Q: What surface of the target does the binder cover?

A: A mostly helical patch on a stress responsive alpha-beta barrel domain protein from Zymomonas, where phenylalanines lie among glutamines and charged side chains.

Q: The target sequence is: MMTSSSIEINNLLDNATIAARALLKEVGVEKFTSPDFHSGKLQHIVLFRFKKNVTEAERREVTKQFLELAKTSKRPDGQSVIVSIETGSQNSGENAGMDMDQGYIVTFNSEGDRNYYVGRPLVNDPAFFDAAHEQFKSFAGTFLEKAIVFDFKVANE

The starting design, a 65-residue minibinder, is: SEENYSEEERQSLKLARILLRLAKANGGKNVKEYIKPIKKFYEMLKERGETKGQDELIKIMKEMQ

Predicted structure:
């Protein structure tokens, strides 16, 4: 009875999510979130669509608080998690932006730093994720209709 | 008054005060939506045993209502 529902739920997960869950199980949360886990430049792309009633001042505050994560997202020992954050509002004329309003590129030096930063829903033990990012997500969520995330390790080719 | 707070408490209080300011700027409309993230900060601090920040978040939420 519940087996069919479990299979359908798993089929709704994208391939990257399935792979990340398997990797976390394989290596354990401490290694998965360590600063040297799978070193290499990683770009974390975030697109926000704001709710209709959100004011320009509120939009600016969300972006301000996002940018401040570059300074506030730290490990317990004080090591910084983020290399840099860049942002801008949508200005493509291709009509292919899916009504997304604001974009962000967050740069990390490893998958471990990205995994520590992102936290939930993949990493749920508070000892192993970034409290500042968790707080920001709760704050920003008041103003967001939708968020889209796309991560990639930078290729040399 | 914030000098004895943890980093997590300071960030929660900062964001909660920003939400209070934005809610007032919105004429007090939809206050429940501005309180919702503050309740999440409270639960996070509770999970971490950070009671001083919890008390202050309650005061902020009361001011919003």

How do they meet?

A: The structures and binding effects are all computed, not measured, and may be mistaken. The binder's first helix lays L15, I18, L19 and L22 across target Q65, F139, F143 and their neighbours. Its second helix adds Y34, P37, F41 and M44, and both helices touch target Q135. Throughout, residues numbered up to 48 are the binder's, and higher ones are the target's.

Q: Trial 1 pairs L15→W with Y34→R. What happens?

A: Binder L15 rests on target Q65, Q135 and F139, while Y34 hydrogen-bonds to E58 and touches F143. The pair is predicted to diminish binding greatly. No reliable pose emerges. Tryptophan may be too bulky, or arginine a poor substitute for the ring, but the effects cannot be separated.

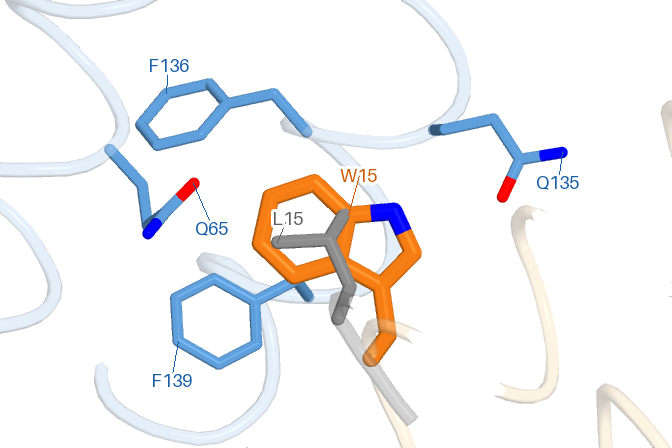
L15→W near target Q65, Q135 and F139, with the old side chain gray, the new one orange and target residues blue. Throughout, dashed lines are the polar contacts of just the one model drawn; some don't hold up in repeat predictions, and the text doesn't count them.

Q: What about P37→Y and R48→I in trial 2?

A: In the second helix, P37 sits against target S138, and R48 grazes P126 and A131. Computed binding goes down sharply. The binder's placement becomes uncertain, perhaps because tyrosine needs more room than proline or because a useful charge disappears. The starting design remains the running best.

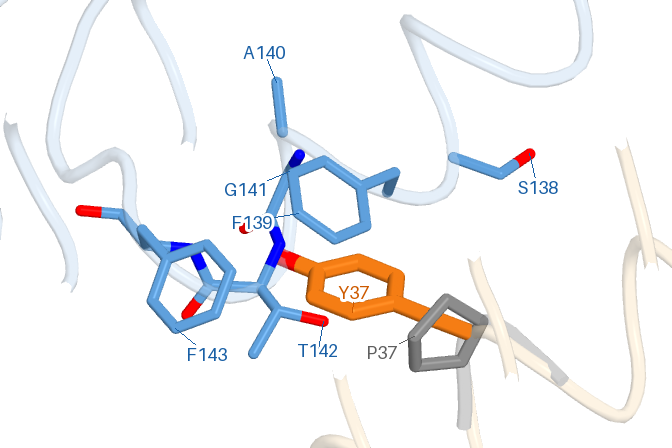
P37→Y laid onto the earlier design's pose, near target S138, F139 and T142.

Q: Trial 3 combines L15→Y and F41→L. How does it fare?

A: L15 and F41 both touch target Q135 and F139, with L15 also reaching Q65. This is a predicted gain, and both changes are carried forward. Y15 keeps the leucine's partners and adds F136, while L41 meets Q135 and S138. Binder K14 gains a hydrogen bond to Q65 and R48 a salt bridge to E134, though some packing lapses, including Y34 against F143. Shrinking one side chain may make room for enlarging the other, but neither earns the credit alone.

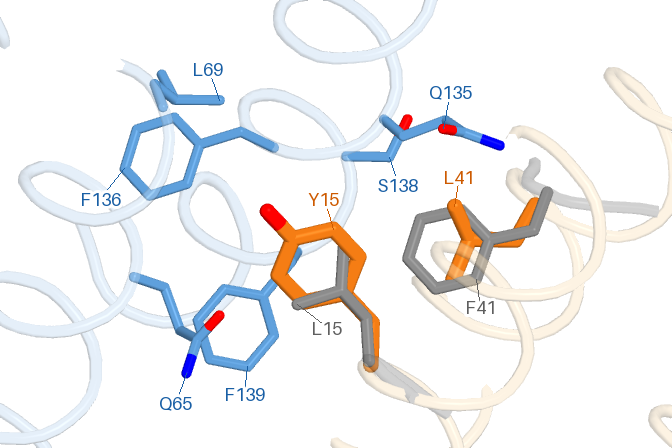
L15→Y and F41→L among target Q65, Q135, F136, S138 and F139.

Q: And trial 4, with S12→N and E33→Y?

A: S12 hydrogen-bonds to target Q135, and E33 has a backbone hydrogen bond with T142. Predicted binding is much weaker than for the running best. N12 still bonds to Q135 and Y33 lies against T142 and F143, but binder L22 loses F143. The new ring may displace that leucine, although either change could be responsible.

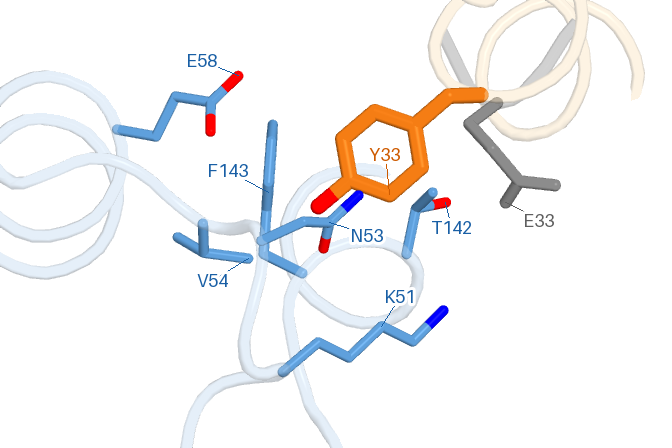
E33→Y beside target K51, T142 and F143.

Q: Trial 5 makes E8→D. What follows?

A: E8, in the first helix, touches target A131 and shares a backbone hydrogen bond with Q135. The predicted loss is large, leaving no dependable pose. Aspartate holds the same charge closer to the backbone and generally suits helices less well, either of which might matter.

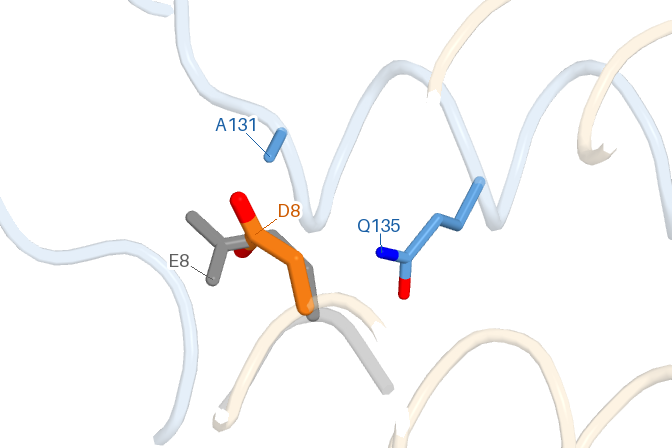
E8→D beside target A131 and Q135.

Q: What do L22→Y and K40→S do in trial 6?

A: L22 contacts target E58 and F143, and K40 leans on S138. Together the changes are predicted to be harmless but no real help, so the running best stands. Y22 lies against A57, E58 and E61, while S40 only brushes S138. Binder L19 picks up T142 as E33 and P37 release it, so the shifts may roughly cancel.

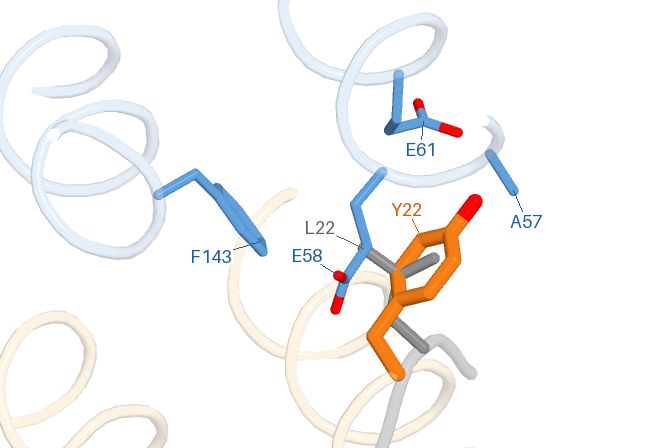
L22→Y near target A57, E58, E61 and F143.

Q: Trial 7 brings R21→E and R48→K. What is the result?

A: Both arginines form salt bridges, R21 with target E61 and R48 with E134. The pair is predicted to be very harmful. Neither replacement keeps a lasting contact, and other links vanish, including the bridge from binder E47 to target R120. Plausibly, E61 repels the new glutamate, while lysine lacks arginine's reach and broad hydrogen-bonding tip. Their separate costs are unknown.

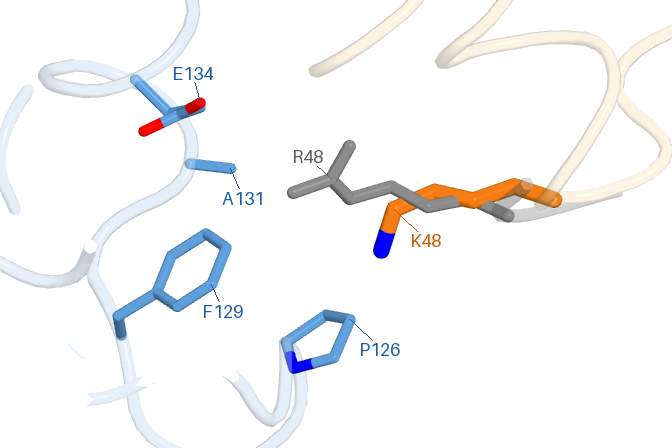
R48→K near target P126, F129, A131 and E134.

Q: How about Q11→A with R21→M in trial 8?

A: In the running best, Q11 touches target T72 and R21 pairs with E61. Computed binding goes far down, and the complex has no trustworthy arrangement. Methionine cannot form the salt bridge, which fits a need for positive charge there, but trimming Q11 may also contribute.

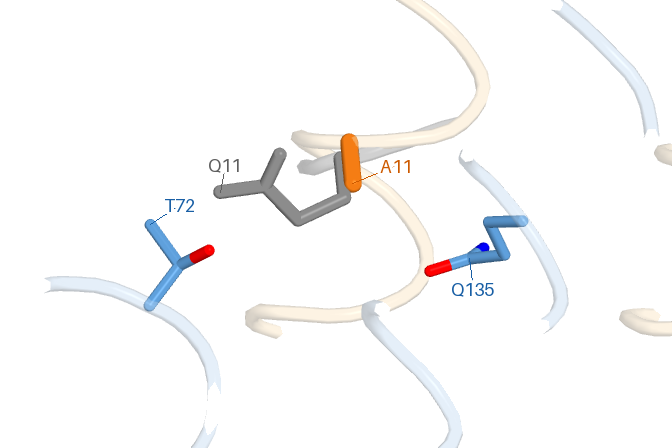
Q11→A near target T72 and Q135.

Q: Trial 9 is M44→I. How does that compare?

A: M44, in the second helix, lies against target E134 and Q135. Predicted binding is much weaker. I44 touches the same residues, but binder R48 loses its salt bridge to E134. Isoleucine's shape may disturb that neighbouring pair.

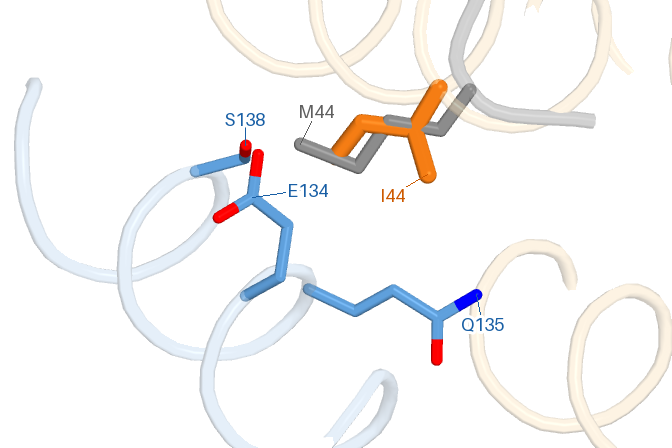
M44→I beside target E134, Q135 and S138.

Q: What comes of E8→N in trial 10?

A: E8 has its contact with target A131 and its backbone bond with Q135. The change is predicted to boost binding and joins the running best. N8 keeps the bond but leaves A131. Binder Y34 regains F143, E47 meets P126, and R48 bonds to the backbone of P126, while P37 and L41 shed some packing. Since the similarly sized aspartate fares badly, removing the charge is the likely benefit.

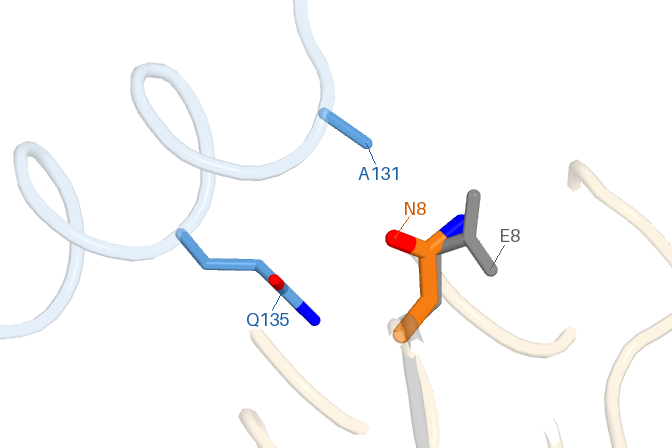
E8→N beside target A131 and Q135.

Q: And S12→N by itself, in trial 11?

A: S12 supplies a hydrogen bond to target Q135. There is a large predicted loss, with no convincing pose. The spot may fit only a small polar group. This change could also account for trial 4, though that does not clear E33→Y.

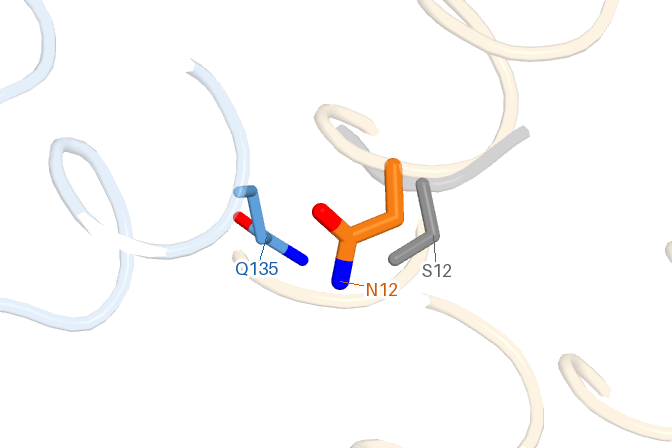
S12→N laid onto the earlier design's pose, beside target Q135.

Q: Trial 12 makes M44→V. What happens?

A: M44 still rests on target E134 and Q135. Computed binding goes up, making this the running best. V44 touches only E134. Farther away, binder E33 adds a hydrogen bond to T142, P37 reaches F139, and L22 trades F143 for E61. Valine branches like isoleucine but is smaller, so reduced bulk may let the helix settle better.

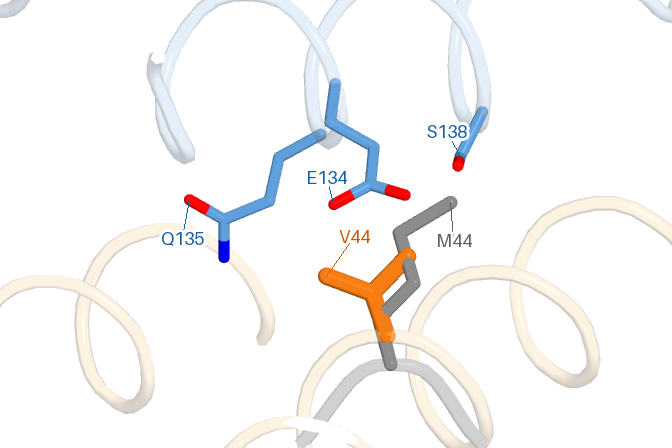
M44→V beside target E134, Q135 and S138.

Q: What about N8→E in trial 13?

A: N8 makes the backbone bond with target Q135. Restoring glutamate is predicted to diminish binding greatly, and no clear pose remains. This supports a preference against negative charge here, though the contacts do not explain why earlier designs accommodate glutamate.

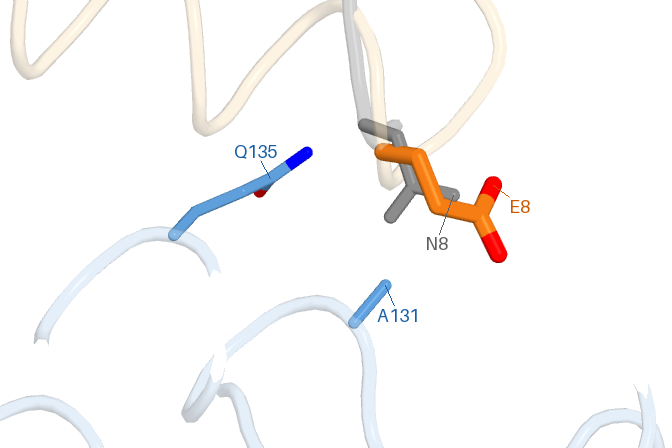
N8→E beside target A131 and Q135.

Q: Trial 14 joins N8→Q with I18→K. How does it do?

A: N8 bonds with target Q135, while I18 nestles against E61, Q65 and F139. The combination is predicted to be very harmful, leaving the binder's position unresolved. Placing a charge against F139 could be costly, but glutamine's extra length might matter too.

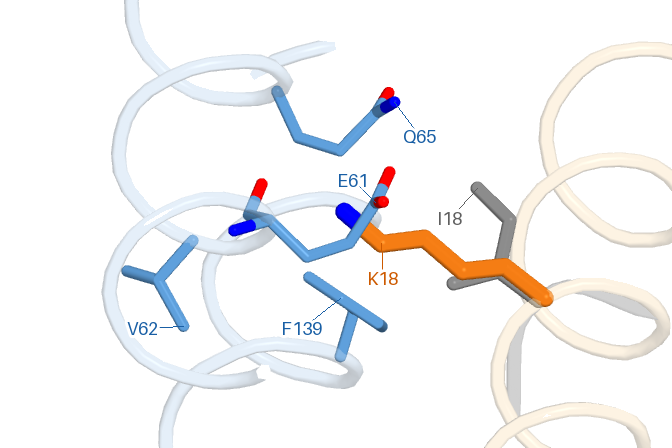
I18→K laid onto the earlier design's pose, near target E61, Q65 and F139.

Q: What does Y15→Q do in trial 15?

A: Y15 spans target Q65, Q135, F136 and F139. Predicted binding is far weaker, without a credible pose. Glutamine probably cannot replace the broad, flat surface that a ring offers the phenylalanines.

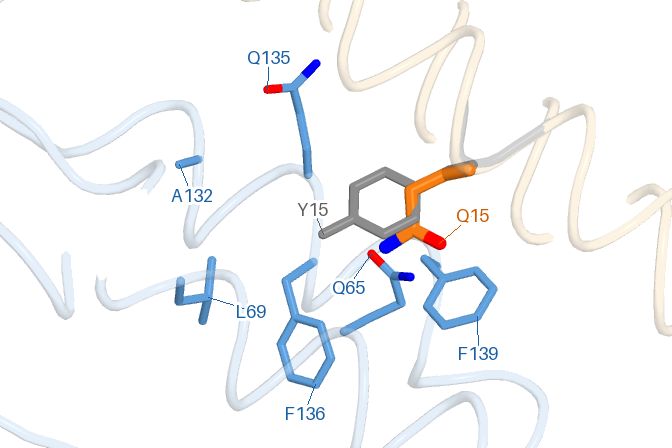
Y15→Q laid onto the earlier design's pose, among target Q65, Q135, F136 and F139.

Q: And I18→Y in trial 16?

A: I18 fills the space by target E61, Q65 and F139. Computed binding goes down steeply, and no placement is reliable. A long, rigid ring may not fit where compact isoleucine does.

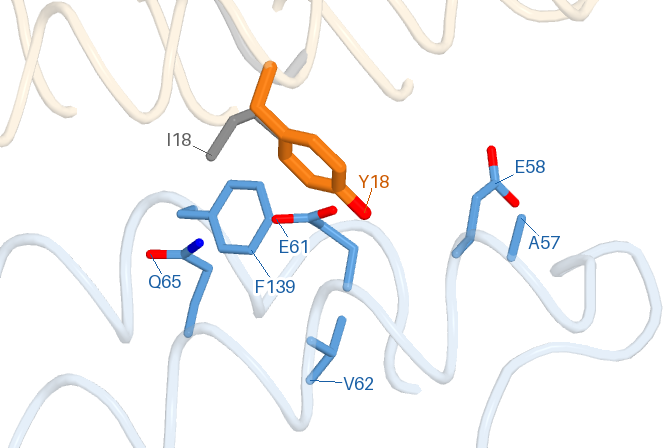
I18→Y laid onto the earlier design's pose, near target E61, V62, Q65 and F139.

Q: Which design is best overall?

A: The one from trial 12, carrying E8→N, L15→Y, F41→L and M44→V. Its predicted binding is far stronger than the starting design's, and its interface is modelled with confidence.

Its sequence is: SEENYSENERQSLKYARILLRLAKANGGKNVKEYIKPIKKLYEVLKERGETKGQDELIKIMKEMQ

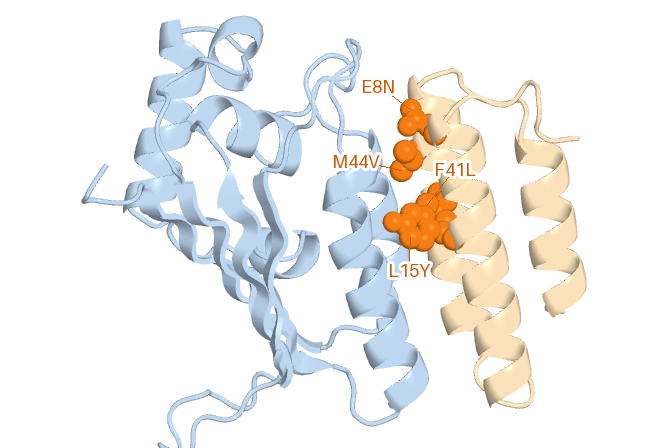
The whole final complex, with the target pale blue, the binder pale orange and side chains that differ from the start as orange spheres.

Q: What does this target want from a binder?

A: The predictions favor closely fitted cover for target F136, F139 and F143: tyrosine at binder position 15, compact hydrophobic side chains at 18 and 19, and support from Y34 and P37. Leucine at 41 is favored in company with Y15. Around target E134 and Q135, they prefer neutral asparagine at 8, small hydrogen-bonding serine at 12 and valine at 44.

At the edges, the favored design matches charges, pairing binder R21 with target E61, R48 with E134, E33 with K51 and E47 with R120, although no trial isolates these residues. Positions 22 and 40 appear more forgiving.

The predictions argue against acids at 8, asparagine at 12, glutamine at 15, tyrosine at 18 and isoleucine at 44. Paired changes also suggest, less firmly, avoiding tryptophan at 15, lysine at 18 and the removal of either bridging arginine.